Changing a nanobody against Streptomyces acyl carrier protein

The target is an acyl carrier protein from Streptomyces, possibly one domain of a longer chain.

Target sequence: MSNPTHEQLYDRLVAVLQYLHDAPAEQLTPDATYAGLGVDSLTMVEISLRLERELGVEVTDTELSQDLSLAETVRLIESKLSADGPLHQTTA

Starting nanobody, the first incumbent: QVQLQESGGGLVQAGGSLRLSCAVSGITISLYDMYWYRQAPGKQRELVAIIRSGKPPLYADSAKGRFTISRDNTKNTVYLQMDNLKPEDTAVYYCNAYRRGEDYWGQGTQVTVSS

Every structure and every outcome below is a computer prediction; none has been measured in a laboratory. Residues are numbered straight along each chain.

1. If K55R + R100N went into the binder, would the complex with the target be more or less stable? Result: Less stable, by prediction, so the incumbent stays. K55 sits in CDR2 and R100 in CDR3. K55R keeps a positive charge, while R100N swaps a long charged side chain for a short neutral one. Neither the incumbent nor the candidate has a reliably modelled pose, so no contact can explain the drop, and the two changes cannot be separated.

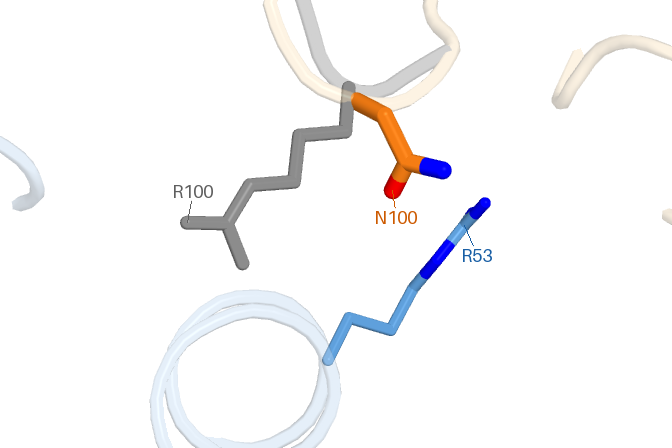
R100N, with the old side chain in gray, the new one in orange and target residue R53 in blue; the old binder is laid onto the new pose. Throughout, dashed lines are the polar contacts of just the one model drawn; the description keeps to bonds found in a majority of the models.

2. When you have a moment, I would like to know how the R52Q + L58E variant compares with the incumbent in its predicted affinity for the target. Result: It is predicted to fall short, and the incumbent is kept. Both residues belong to CDR2. R52Q removes a positive charge and L58E puts a negative one where a greasy side chain was. The target's sequence is rich in acidic residues, so weaker charge attraction is a reasonable inference, though without a dependable pose on either side it remains a guess.

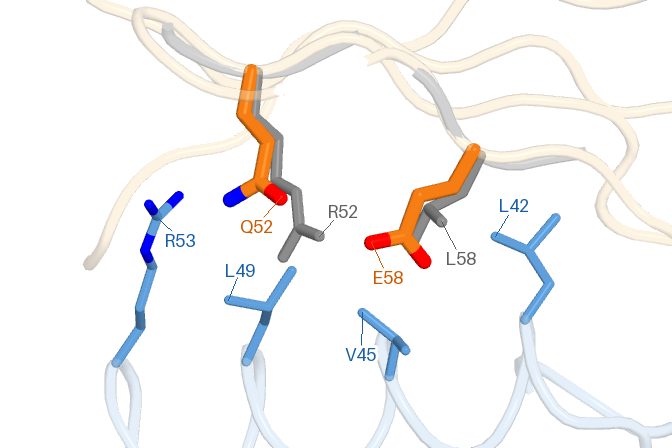
R52Q and L58E near target residues L42, V45, L49 and R53, with the old binder laid onto the new pose.

3. Is the interaction with the target likely to be reinforced by I50L + R100M? Result: No, the prediction is that it is undermined, and the incumbent remains. In CDR2, I50L only moves a branch point within a hydrophobic side chain of the same size. In CDR3, R100M trades a charged chain for a flexible, uncharged one. The models place neither version with confidence, so the contacts leave the result unexplained.

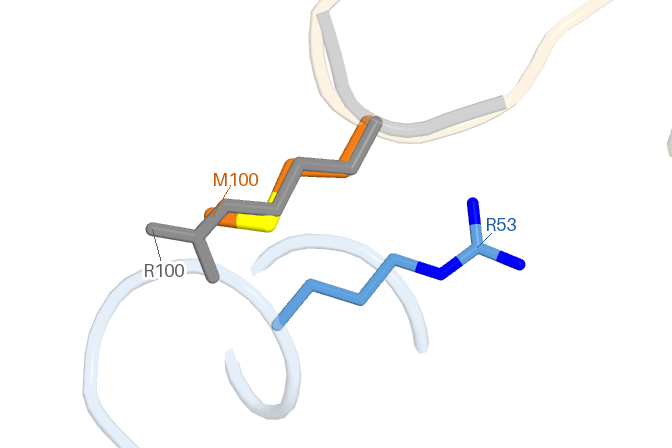
R100M near target residue R53, with the old binder laid onto the new pose.

4. Would one anticipate the Y59K + Y98F variant to bind the target less well than the incumbent? Result: Yes, the prediction is for weaker binding, and the candidate is dropped. Y59K, at the end of CDR2, replaces an aromatic ring with a flexible positive chain. Y98F, in CDR3, keeps the ring and removes only its hydroxyl. Losing that polar group may matter, but the pose is uncertain and Y59K could equally be responsible.

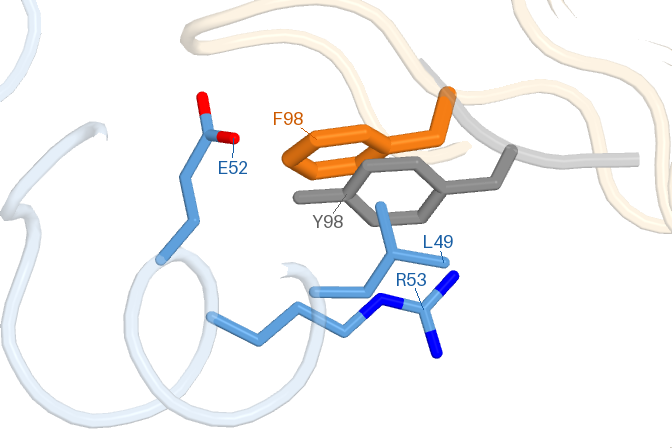
Y98F near target residues L49, E52 and R53.

5. Up, down, or flat: predicted binding after D33S + E102Q? Result: Down, and the incumbent stands. D33 lies in CDR1 and E102 in CDR3, and the two changes together strip two negative charges from the binder. Against an acidic target that might have been expected to help, so overall charge is a poor guide here. With no trustworthy pose before or after, the reason stays open.

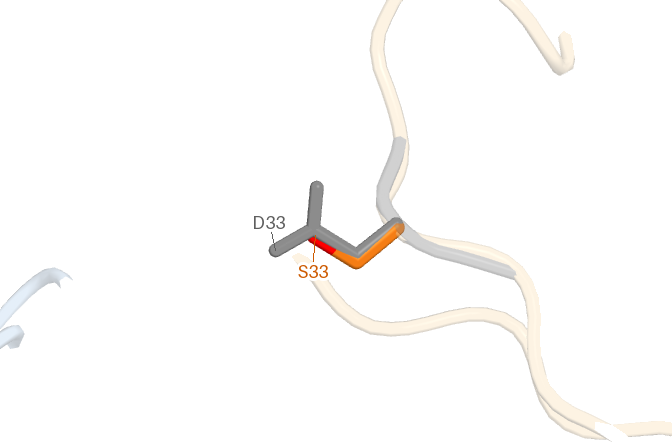
D33S, with the old binder laid onto the new pose; no target residue is close enough to be drawn.

6. Say whether L58A + Y98L hurts or helps the binder's predicted binding to the target. Result: Hurts, so nothing is carried forward. L58A, in CDR2, cuts a hydrophobic side chain down to a stub, and Y98L, in CDR3, gives up an aromatic ring and its hydroxyl. A likely reading is that the binder has less side chain to bury against the target, but no firm pose confirms it or says which change costs more.

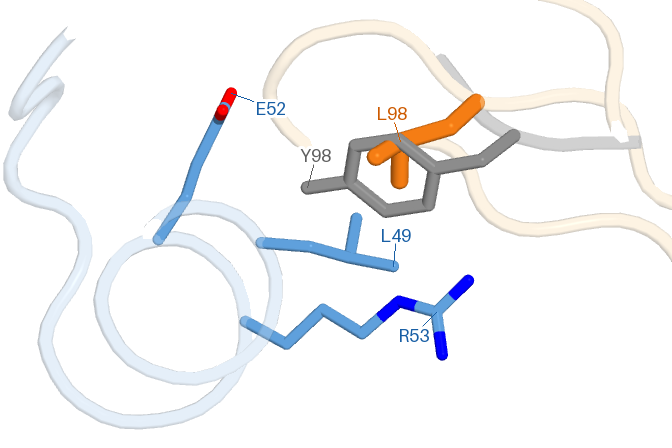
Y98L near target residues L49, E52 and R53.

7. If I50F + Y98F went into the binder, would the complex with the target be more or less stable? Result: Less stable, according to the prediction, and the incumbent holds its place. In CDR2, I50F puts a bulky ring where a compact branched side chain was; in CDR3, Y98F again loses only a hydroxyl. This is the second losing pair to contain Y98F, which hints that the hydroxyl is useful. The hint is weak, since each pair has a different partner and the poses are unsettled.

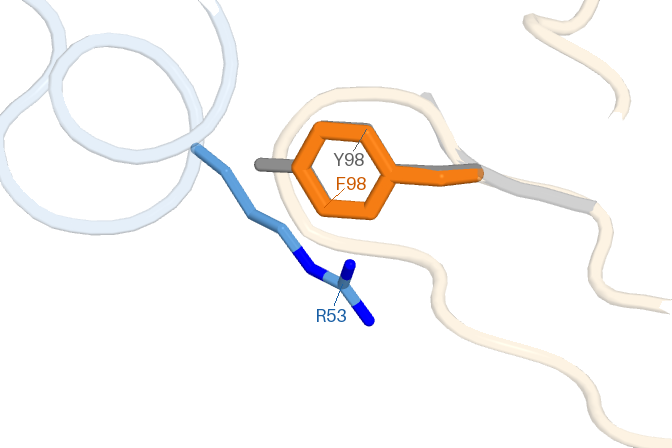
Y98F near target residue R53, with the old binder laid onto the new pose.

8. When you have a moment, I would like to know how the Y98R + E102Q variant compares with the incumbent in its predicted affinity for the target. Result: It is expected to fall short, and the incumbent is unchanged. Both changes are in CDR3 and both make the binder more positive. Y98R also gives up an aromatic ring, and one may infer that added charge does not make up for it. The interface is still not modelled firmly enough to check.

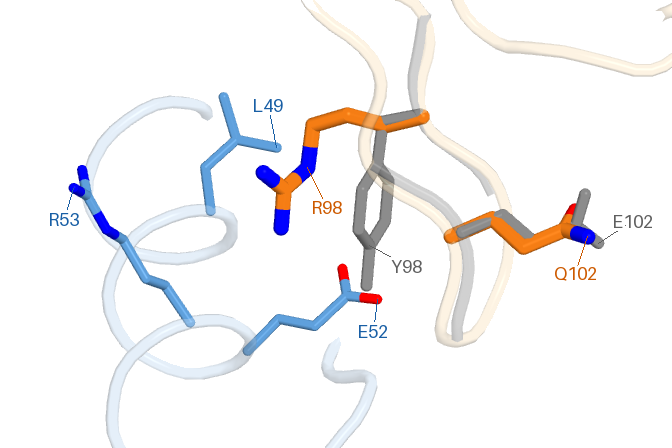
Y98R and E102Q near target residues L49, E52 and R53, with the old binder laid onto the new pose.

9. Is the interaction with the target likely to be reinforced by T28S + N96Y? Result: Yes, it is predicted to be reinforced, and both changes pass into the new incumbent. T28S, in CDR1, exchanges one small hydroxyl side chain for another, and S28 makes no lasting contact with the target. N96Y, at the start of CDR3, puts a ring lightly against the target's L49 and R53. The larger aromatic surface is the likelier source of the gain, but the pair does not prove it.

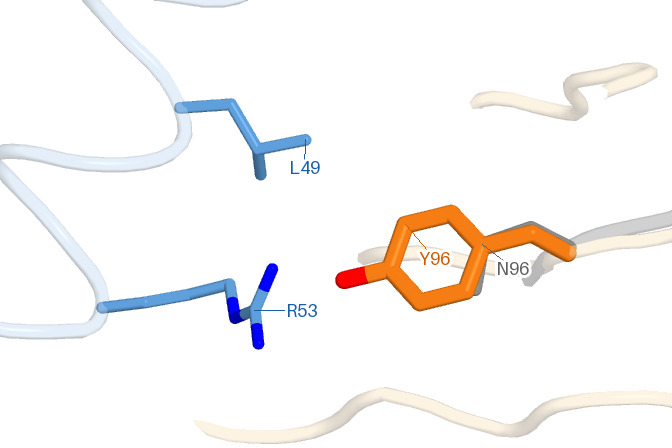
N96Y near target residues L49 and R53.

10. Would one anticipate the Y96H variant to bind the target less well than the incumbent? Result: Yes, the prediction is for much weaker binding, and Y96 is retained. This change stands alone, so the loss belongs to it. The light touch of Y96 on the target's L49 and R53 disappears along with any confident pose. Histidine's ring is smaller and more polar, which probably suits a leucine less well, though so slight a contact hardly accounts for so large a fall.

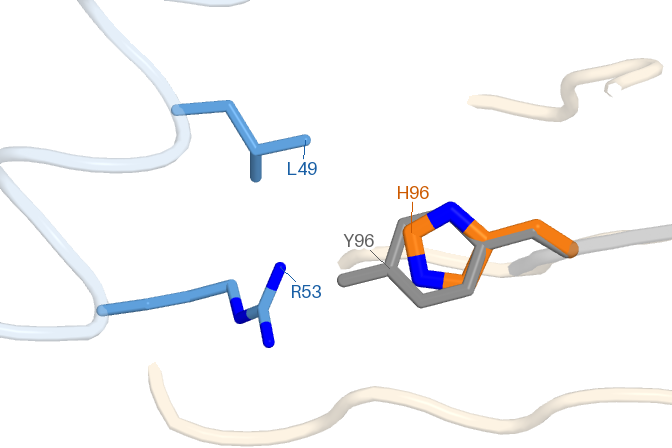
Y96H near target residues L49 and R53, with the variant laid onto the earlier design's pose.

11. Up, down, or flat: predicted binding after R52L + R100K? Result: Down, and by a wide margin, so the incumbent stays. In the incumbent, R52 of CDR2 lies against the target's V45 and forms a salt bridge with the target's D61, while R100 of CDR3 rests on the target's E52. The candidate has no reliable pose. Leucine cannot form that salt bridge, a plausible cause, but R100K came with it and may share the blame.

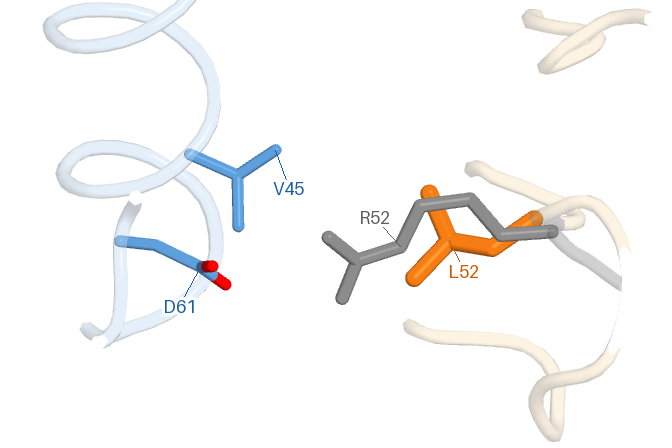
R52L near target residues V45 and D61, with the variant laid onto the earlier design's pose.

12. Say whether Y35L + R100Y hurts or helps the binder's predicted binding to the target. Result: Helps, by a large margin, and both changes are carried into the new incumbent. At the edge of CDR1, L35 touches the target's L49 more lightly than Y35 did. In CDR3, R100 met only the target's E52; Y100 covers E52, G56, V57 and E58 and hydrogen-bonds to the backbone of G56. Some contacts from I50 and Y98 are lost. Y100's broader contact is the probable gain, though this pair alone cannot settle it.

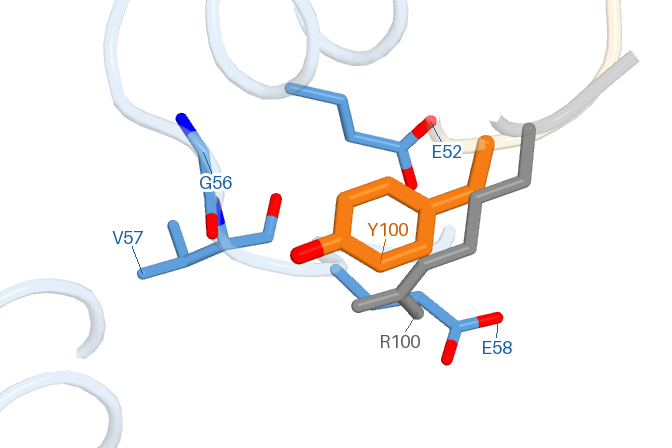
R100Y near target residues E52, G56, V57 and E58.

13. If Y59W went into the binder, would the complex with the target be more or less stable? Result: Far less stable, by prediction, so the incumbent keeps Y59. Tryptophan is larger than tyrosine, yet at this CDR2 position both only graze the target's L42. Elsewhere, the binder's Q44 exchanges a hydrogen bond to the backbone of the target's Y19 for one to that residue's side chain. These small shifts do not explain so large a loss.

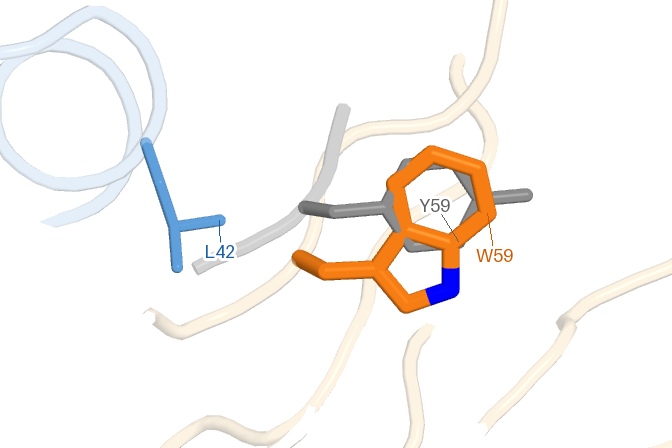
Y59W near target residue L42.

14. When you have a moment, I would like to know how the I50V variant compares with the incumbent in its predicted affinity for the target. Result: It is predicted to outperform it, and V50 joins the new incumbent. I50, in CDR2, brushed the target's L42 and V45; V50 settles firmly against L42 and leaves V45. The binder's R52 also stops leaning on V45. The shorter side chain perhaps allows a closer fit on L42, and as the only change it earns the credit.

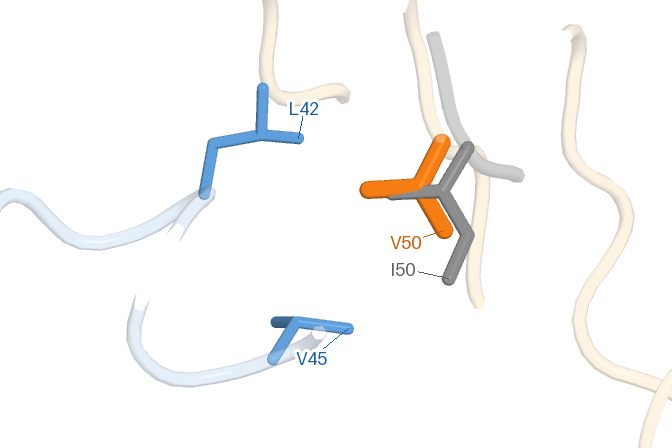
I50V near target residues L42 and V45.

15. Is the interaction with the target likely to be reinforced by K55S + Y96M? Result: No, it is predicted to be badly undermined, and the incumbent stays. K55, in CDR2, holds a salt bridge with the target's D61, which the short, neutral S55 cannot make. In CDR3, M96 still grazes the target's R53 but no longer L49. The binder's Y37 also loses its hydrogen bond to the target's E46, and Y98 its packing on R53. Losing the charge pair is a likely factor, but the two changes are not separated.

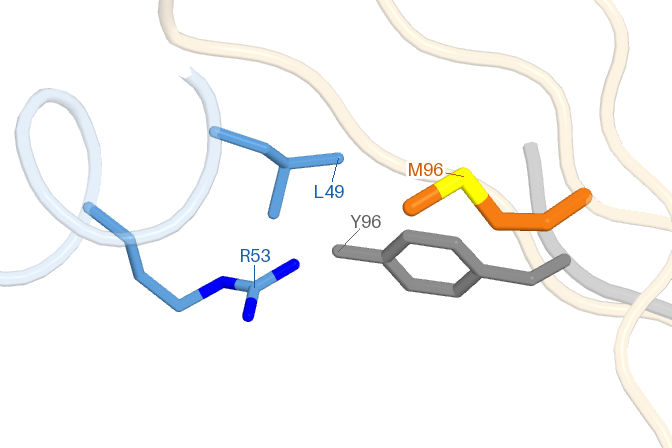
Y96M near target residues L49 and R53.

16. Would one anticipate the Y100R variant to bind the target less well than the incumbent? Result: Yes, the prediction is for far weaker binding, and Y100 remains. The tyrosine's contacts with the target's E52, G56, V57 and E58 vanish, as does its hydrogen bond to the G56 backbone; R100 rests on the target's L87 instead. V50 gains V45, while L58 loses L42. Made alone, the change shows how much the model relies on Y100: a positive charge does not replace the ring, even with two glutamates nearby.

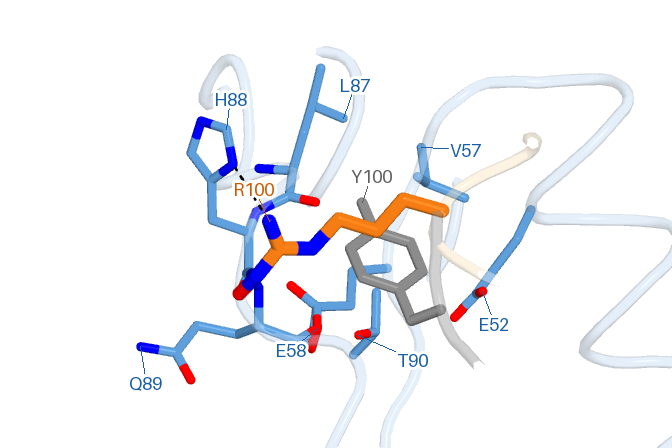
Y100R near target residues E52, V57, E58, L87, H88, Q89 and T90.

17. Up, down, or flat: predicted binding after D103N? Result: Flat, so the incumbent is left as it is. D103, late in CDR3, forms a salt bridge with the target's R53. Asparagine is almost the same size but uncharged, and N103 merely brushes R53. Since the prediction hardly moves, this charge pair seems to add little in this setting.

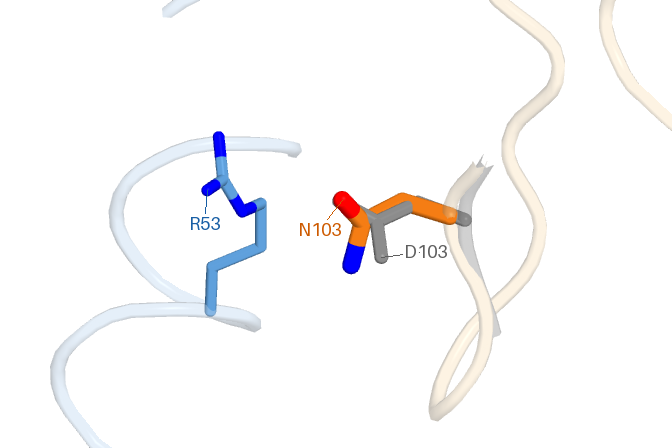
D103N near target residue R53.

18. Say whether Y96D + Y100F hurts or helps the binder's predicted binding to the target. Result: Hurts, and the incumbent is kept. D96 gains a salt bridge with the target's R53 but gives up the touch on L49. F100 keeps all of Y100's packing yet, lacking the hydroxyl, loses the hydrogen bond to the G56 backbone. R52 gains V45, and Y37 loses its hydrogen bond to the target's E46. Both CDR3 changes could contribute, and the new salt bridge does not rescue the pair.

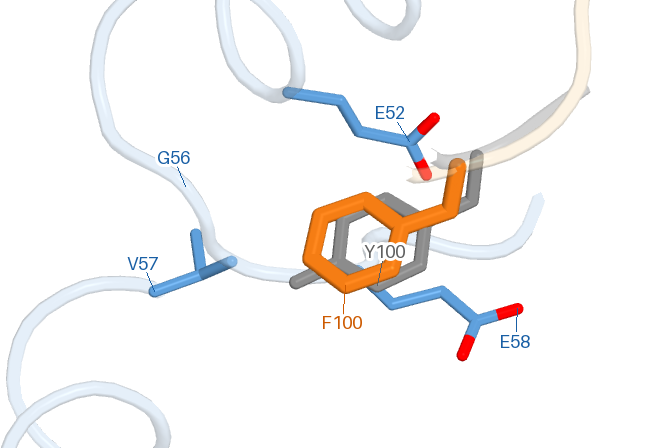
Y100F near target residues E52, G56, V57 and E58.

The overall best is therefore the incumbent reached with I50V. It carries T28S + N96Y + Y35L + R100Y + I50V and is predicted to bind far better than the starting nanobody.

Final sequence: QVQLQESGGGLVQAGGSLRLSCAVSGISISLYDMLWYRQAPGKQRELVAVIRSGKPPLYADSAKGRFTISRDNTKNTVYLQMDNLKPEDTAVYYCYAYRYGEDYWGQGTQVTVSS

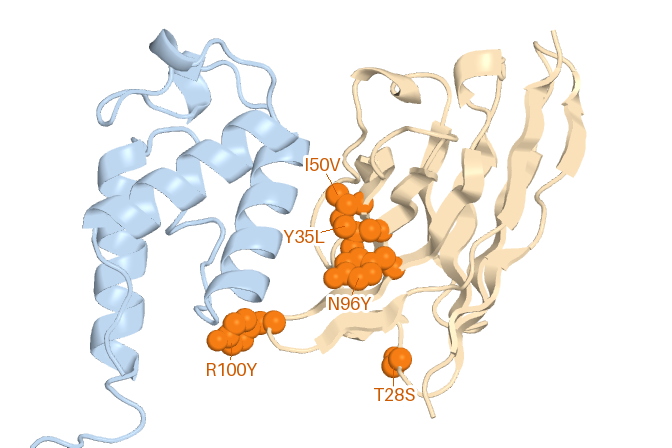
The whole final complex, target in pale blue and binder in pale orange, with the side chains that differ from the start as orange spheres.

What does this target want from a binder? The predictions favor a tyrosine at binder position 100 above all. It covers the target's E52, G56, V57 and E58 and bonds to the G56 backbone, and arginine alone in its place is far worse. Position 96 also favors tyrosine: histidine alone is far worse, and methionine and aspartate lose in pairs. Tyrosine at 98 packs on the target's L49 and R53 and hydrogen-bonds to E52; phenylalanine, leucine and arginine all lose there, though always in company.

In CDR2, the predictions favor a compact hydrophobic side chain at 50, where valine alone improves on isoleucine, and a leucine at 58 against the target's S41 and L42. Positive side chains at 52 and 55 both pair with the target's D61, and the pairs of changes that neutralize either one lose. Position 59 is best left as tyrosine, for reasons the contacts do not show.

What should be avoided? The predictions speak against trading the CDR3 tyrosines for charge, and against taking positive charge away from the side facing the target's D61. They also warn against counting every salt bridge as essential, since the one from the binder's D103 to the target's R53 can go at little predicted cost. One flaw remains untested: the binder's own D61 lies close to the target's D40, and like charges repel.